# Designing a minibinder against the N-terminal face of an acyltransferase

A leucine on a short helix near the N terminus is the landmark of this site on an acyltransferase from Gammaproteobacteria. Beyond it, the chain runs through a loop rich in serine and glycine and into a strand.

Target sequence: MSIQNLAPLLVVGESTGSINLDGAEDFHAALSSMVGQAQSTVMLFTQELDPELYDQAEFIKAVSDTARSNKRCEIHILICNSSKVARSGHRLIELQKRLSSAIKIHNIPDTEPANNGEFVIVDGIAITHRFSMGFMQGSCEFKSPSEAQKKARYFDRVWRASSPCQEFRRLGI

Starting minibinder, 67 residues: STPAERARRHAKTPADLRAMIEGARDVLARNERARRSPGYRLRYGAPRRPPSVQEILRALEALEREQ

A model of the two together, with the target as the first chain:
């Protein structure tokens, strides 16, 4: 069983406590619910935009719906290594091209210390955290402003030092 | 909205309600296993208790009794 049946009852900014995530289905449910509730910001810190997590219909729909319905919502994505998905393609990249005012993808600078984890922060309040690459284990919390704001400040610092992914700005389209 | 109000909105059928109850119980059990696991605790720390999931479960169980 997964958290899929519980996720519709969780509310960003209201539901407290940590939920252990184990396996891709748990992450799909947490990410789709959390991103679908975004009002102002979505911050995605990722190593390679793992398609098993981020190239999934429910996640793409949640990002698309949020970007279209909440014109003030900014969706910022930091990626460590963009070369694999640039070669293979990825539906989130295609969505970004269509919604480039709402969705921005930047490369993490080579000067940043290594970080093996991934996280998504919604509205500076909620967080889904994948603890390490290579494992589908993590946690989510729909209301943890202290932890979410700490990670958001880190994200902002890296974002200010980052640059747009040139590999996703096609000139011959 | 309250957990009970959200439960009524989202549990369209008795089968939906049972699935939500099982989902909430599974989350609580998984968190408890992680809290008791020395390997998990060493790598990731003790997971915090999810009080909203407990509250949601109580609301779902109350709704089930109404049926």
């Amino acid at each position: 069983m997964s958290i899929q049946n519980l996720a519709p009852l969780l509310v960003v900014g209201e539901s407290t406590g940590s939920i252990n995530l184990d396996g891709a289905e748990d992450f799909h449910a947490a990410l789709s619910s959390m991103v679908g509730q975004a009002q102002s910001t979505v911050m995605l810190f990722t190593q390679e935009l793992d398609p098993e997590l981020y190239d999934q219909a429910e996640f793409i729909k949640a990002v698309s719906d949020t970007a279209r319905s909440n014109k003030r919502c900014e969706i910022h994505i930091l990626i460590c290594n963009s070369s694999k998905v640039a070669r293979s393609g990825h539906r989130l990249i295609e969505l970004q091209k269509r919604l480039s005012s709402a969705i921005k993808i930047h490369n993490i600078p080579d000067t940043e210390p290594a970080n093996n984890g991934e996280f998504v922060i919604v509205d500076g309040i909620a967080i889904t955290h994948r603890f390490s690459m290579g494992f589908m284990q993590g946690s989510c919390e729909f209301k943890s402003p202290s932890e979410a704001q700490k990670k958001a400040r880190y994200f902002d610092r890296v974002w200010r030092a980052s640059s747009p992914c040139q590999e996703f700005r096609r000139l011959g389209i | 909205s309250t957990p009970a109000e959200r439960a009524r909105r989202h549990a369209k059928t008795p089968a939906d309600l049972r699935a939500m109850i099982e989902g909430a119980r599974d989350v609580l059990a998984r968190n408890e296993r992680a809290r008791r696991s020395p390997g998990y605790r060493l790598r990731y720390g003790a997971p915090r208790r999810p009080p909203s999931v407990q509250e949601i479960l109580r609301a779902l169980e109350a709704l089930e009794r109404e049926q």

All structures here were predicted, and every change in binding was computed from those modelled interfaces rather than measured.

That leucine, target L9, initially lay against binder H10 from helix 1 and I56 and L60 from helix 4. Binder helix 2 ran past the target's N terminus, while helix 3 reached target F131. Each trial altered the best design so far, called the template.

## The T16 loop and the L9 patch

Trial 1, S52G, was predicted to improve binding. In helix 4, binder S52 had rested against target S15 and T16 and hydrogen bonded to T16. Glycine gave up the side-chain contacts but held T16 through its backbone, while helix 2 lost some contact with target M1 and N5. Main-chain bonding was apparently enough here, and glycine may have eased the close approach. S52G entered the template.

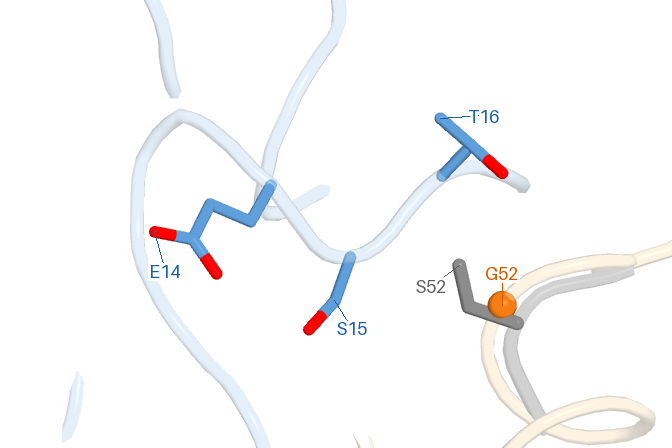
S52G beside target E14, S15 and T16, with the old side chain in gray, the new one in orange and target residues in blue. Throughout, dashed lines are the polar contacts of just the one model drawn; a bond that most other predictions lack is treated as absent in the text.

Trial 2, N31Q+P47K+P51L+I56K, ranked far lower. Binder N31 had bonded to the target S18 backbone, P47 had grazed N20, P51 had leaned on T16, and I56 had covered L6 and L9. The variant could not be placed reliably. A charged lysine facing two leucines was a plausible cause, though it was never tested alone.

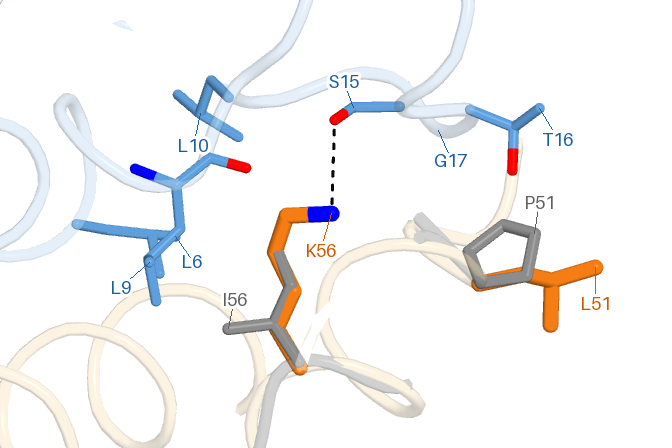
I56K and P51L with target L6, L9, L10, S15, T16 and G17.

With N31S+A34H+Y40T+P50D in trial 3, the modelled interface deteriorated sharply. Binder S31 lost the asparagine's bond to target S18, T40 lost the tyrosine's light contacts around F131, and H34 only brushed N20, as alanine had. In the loop before helix 4, D50 no longer sat firmly on target G17, and the backbone bond from binder G52 to T16 disappeared. These losses could not be pinned on one change.

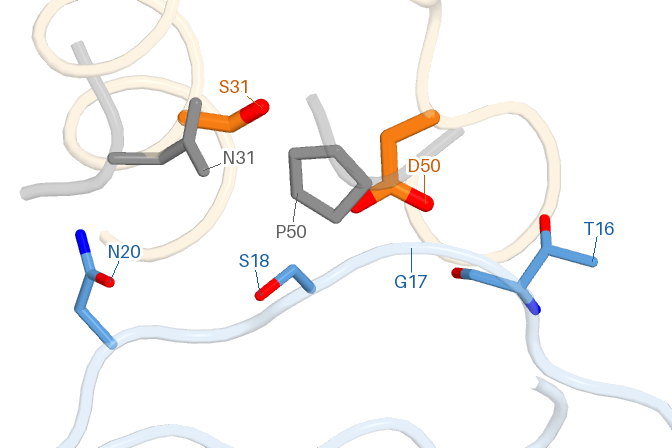
P50D and N31S near target T16, G17, S18 and N20.

L60Y, trial 4, made a much poorer predicted binder. Binder L60 in helix 4 had nestled against target L9, and with tyrosine no dependable binding arrangement emerged. The larger ring and its hydroxyl probably fitted badly where leucine had met leucine.

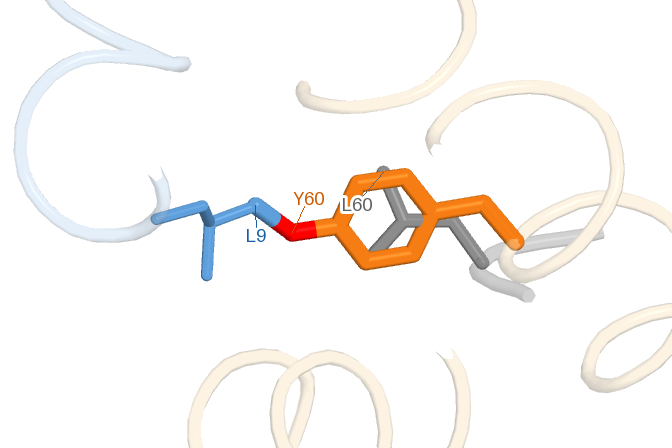
L60Y next to target L9.

In trial 5, P51E was computed to be favorable. The proline at the start of binder helix 4 had pressed on target T16, whereas glutamate only skimmed G17. Elsewhere, binder S1 gained hydrogen bonds to target E14 and R6 gained contact with L9, although P50 loosened from G17. Glutamate generally suits the beginning of a helix, and removing proline may have let the backbone adjust, but no new glutamate contact explained the gain. P51E was carried forward.

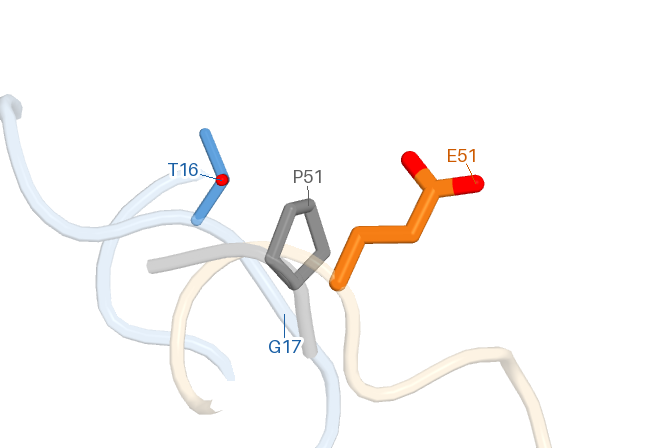
P51E alongside target T16 and G17.

## Helix 1 and target E14

Trial 6, S1D+T13S+P38E+E55I, ranked higher. Binder D1 dropped the serine's bonds to target E14, and positions 13, 38 and 55 had no lasting target contact before or after. Binder R6 also lost contacts with target L9 and S15. In exchange, binder A24 met target L6, R30 bonded through its backbone to N20, and R48 paired its backbone with S18. The benefit seemed indirect and could not be assigned to a single change. All four joined the template, in which the E51 backbone also bonded to target T16.

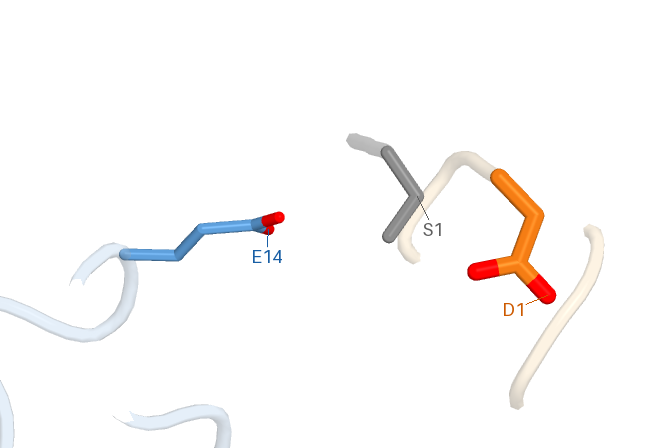
S1D and target E14.

R6I+G23H+R30Y+I56F, in trial 7, was predicted to impair binding severely. Binder R6 had lain on target V11 and formed a salt bridge with E14, while R30 had bonded to N20 and paired with target D26. Binder G23 had lightly touched target M1 and S2, and I56 had contacted L9. The variant found no convincing placement. Removing both arginines and adding bulky rings offered several possible reasons.

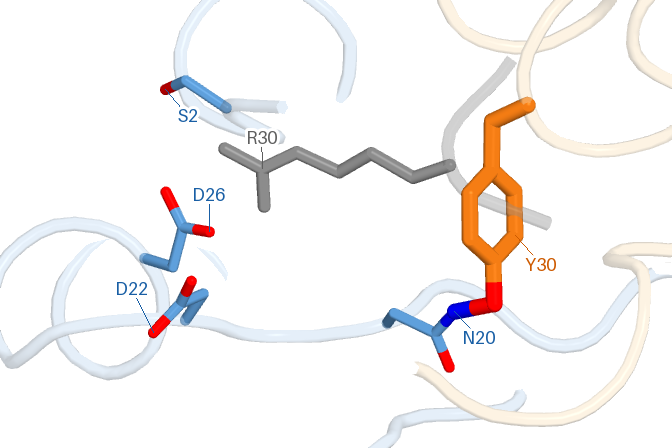
R30Y among target S2, N20, D22 and D26.

Trial 8 took R6I alone, and it too ranked far lower. Isoleucine reached target L9 but lost the arginine's contact with V11 and its salt bridge to E14. Arginine offers a long, greasy stem with a charged tip, and nonpolar contact alone apparently could not replace that pairing. This change could have accounted for trial 7, without clearing the other three.

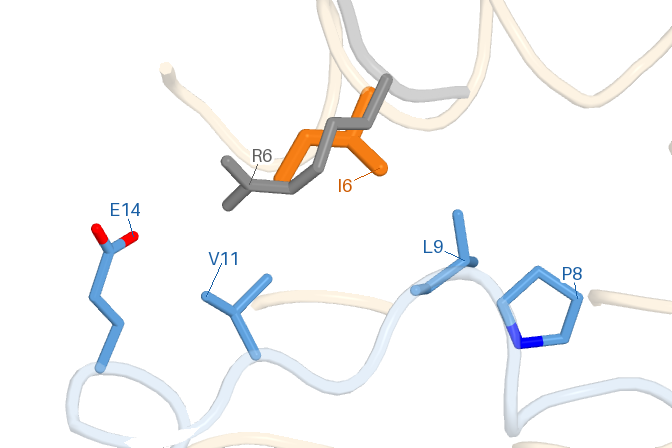
R6I with target P8, L9, V11 and E14.

## The S18 strand edge and the rim of L9

The modelled interface deteriorated greatly with P50Q in trial 9. Binder P50 had only grazed target T16, G17 and S18, while glutamine bonded to the S18 backbone and lay against I19. Farther away, binder A19 left target N5 and binder D26 left S2. The extra local contacts may have come at the cost of a loop shape that proline had maintained.

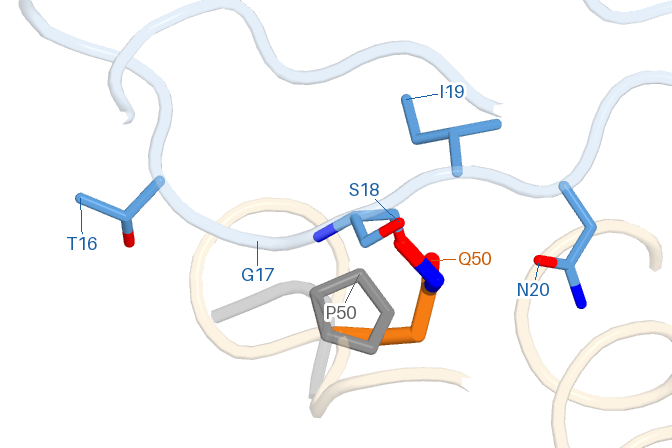
P50Q beside the target stretch from T16 to N20.

A7K, trial 10, gave a poorer predicted binder. The alanine in binder helix 1 had hardly reached target L9, and lysine made fuller contact. Helix 2 traded partners: binder M20 and V27 gained target L9 and L6, while A24 lost L6 and V27 lost S2. The longer side chain may have nudged the helices into a less suitable fit.

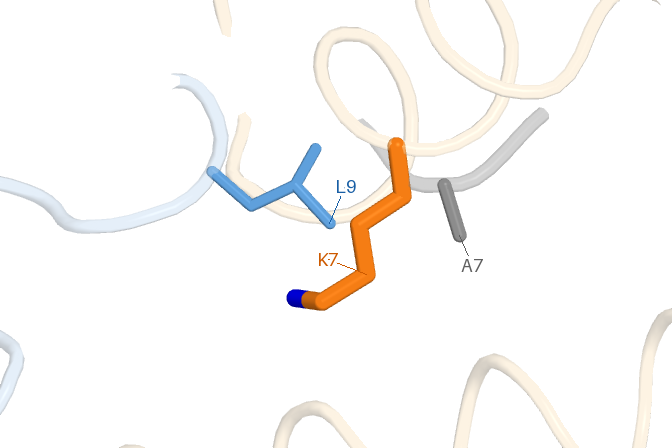
A7K against target L9.

Trial 11, R48M, was computed to be strongly unfavorable. In the binder loop, R48 had combined a backbone bond to target S18 with a salt bridge to E141. Methionine kept neither and settled against N20. Binder R49 took over the S18 bond, so the missing charge pair was the likelier problem, although helix 2 also lost contacts near the target's N terminus.

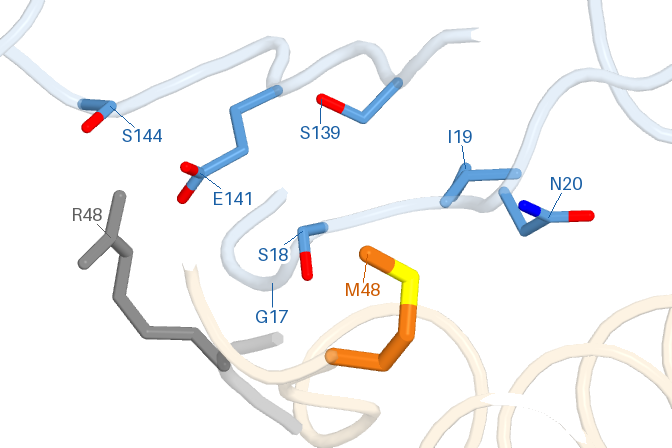
R48M with target G17 to N20, S139, E141 and S144.

## The N-terminal helix and neighboring loop

In trial 12, H10Y+G23S+Y40R+E51N ranked much lower. Binder Y10 kept the histidine's contacts with target P8 and L9, and S23 added a bond to the S2 backbone and contact with N5. However, R40 lost the tyrosine's hold on target F131, and N51 lost the backbone bond to T16. Either loss might have mattered, as might the added bulk at position 23.

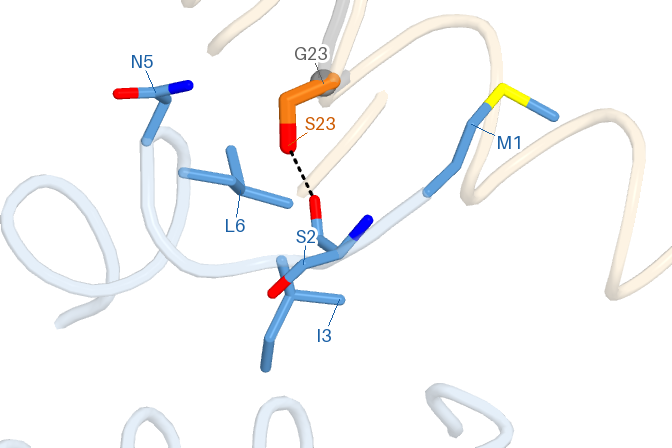
G23S near target M1, S2, I3, N5 and L6.

Trial 13, R6F, was predicted to impair binding heavily. Binder R6 had spanned target V11 and E14, and the phenylalanine variant had no trustworthy position on the target. Like isoleucine, an aromatic ring could not supply the salt bridge, which strengthened the case for a positive charge here.

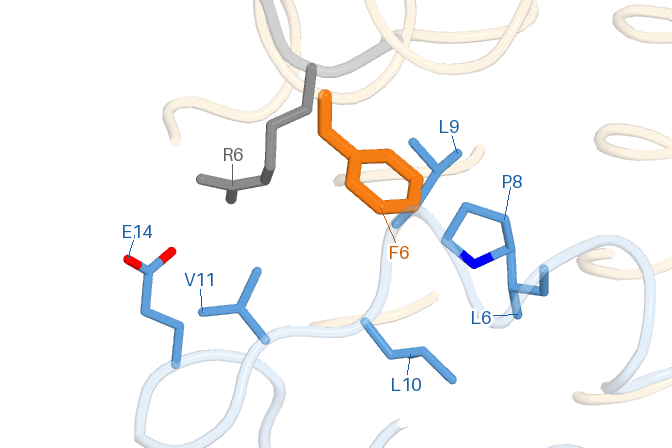
R6F laid onto the template's pose, with target L6, P8, L9, L10, V11 and E14.

H10Y by itself, in trial 14, left predicted binding essentially unchanged. Tyrosine covered target P8 and L9 just as histidine had, so either ring seemed adequate. This suggested that the drop in trial 12 involved the other changes. The template kept H10.

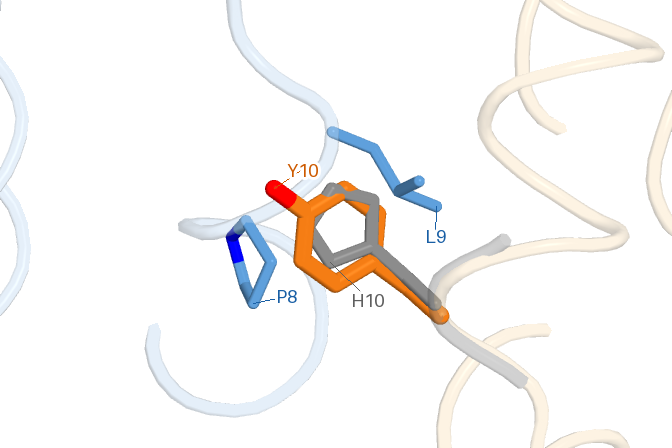
H10Y over target P8 and L9.

R6V+G23Y+N31L+E51T, trial 15, produced a far poorer predicted binder. The binder sat differently, with V6 on target P8 and L9 instead of V11 and E14. Binder Y23 spread across target M1, S2, I3 and L6, where glycine had made little contact. Binder L31 moved from the fringe of S18 and N20 to G17, and T51 lost the T16 backbone bond. The lost R6 charge fitted the earlier pattern, but the changes were not separated.

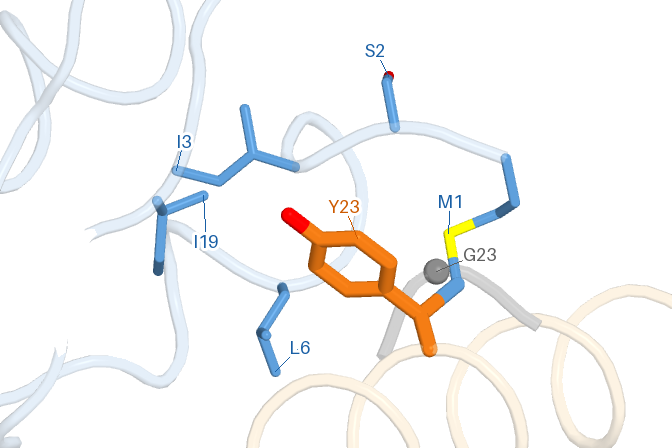
G23Y with target M1, S2, I3, L6 and I19.

Trial 16, P50T, was computed to be highly unfavorable. Threonine skimmed target G17 and S18 much as proline had, so local contacts explained little. Binder A19, A24 and R30 lost their respective contacts with target N5, L6 and N20. As with glutamine, and possibly aspartate in trial 3, the loop may have missed proline's rigidity.

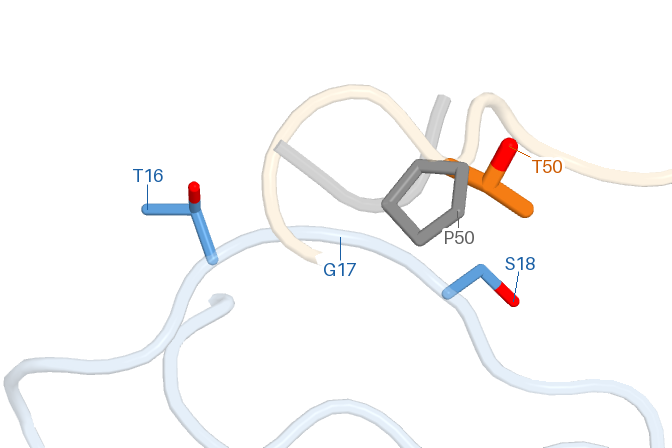
P50T beside target T16, G17 and S18.

With H10I in trial 17, the design ranked about level with the template. Isoleucine still covered target P8 and L9. Binder R6 and M20 gained contact with L9, while A24 lost L6. Position 10 apparently needed no ring to cover this patch, and H10 stayed.

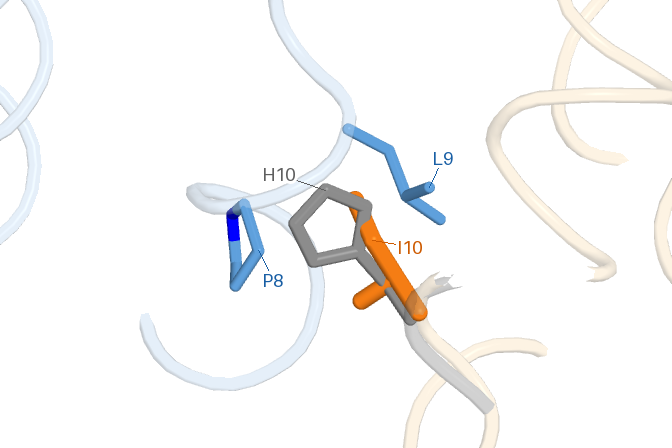
H10I against target P8 and L9.

## What this target wants from a binder

The best design was the template from trial 6, carrying S1D+T13S+P38E+P51E+S52G+E55I. It was a far better predicted binder than the start, with a confidently modelled interface.

Final sequence: DTPAERARRHAKSPADLRAMIEGARDVLARNERARRSEGYRLRYGAPRRPEGVQIILRALEALEREQ

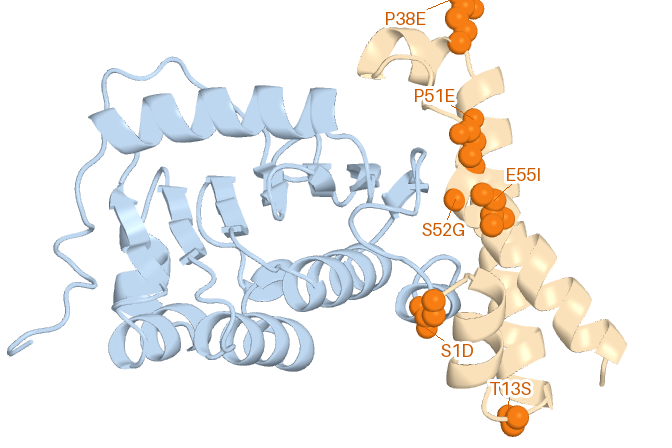
The final complex, with the target in pale blue, the binder in pale orange and side chains that differ from the start as orange spheres.

The predictions favored a nonpolar center flanked by charge pairs. Binder I56 and L60 covered target L9, while A24 and V53 met L6, and V27 and V53 met I19. Position 10 accepted histidine, tyrosine or isoleucine over target P8 and L9. Binder R6 and R48 faced target E14 and E141, and nonpolar replacements fared badly at both. Binder R30 with target D26, and Y40 and Y44 on target F131, also carried the interface, though none was tested alone.

Along target T16 to N20, the predictions favored backbone hydrogen bonds, with proline at binder position 50, glutamate at 51 and glycine at 52. They argued against removing the charge at 6 or 48, replacing P50, or crowding target L9 with tyrosine at 60 or lysine at 7, even when a replacement brought new contacts.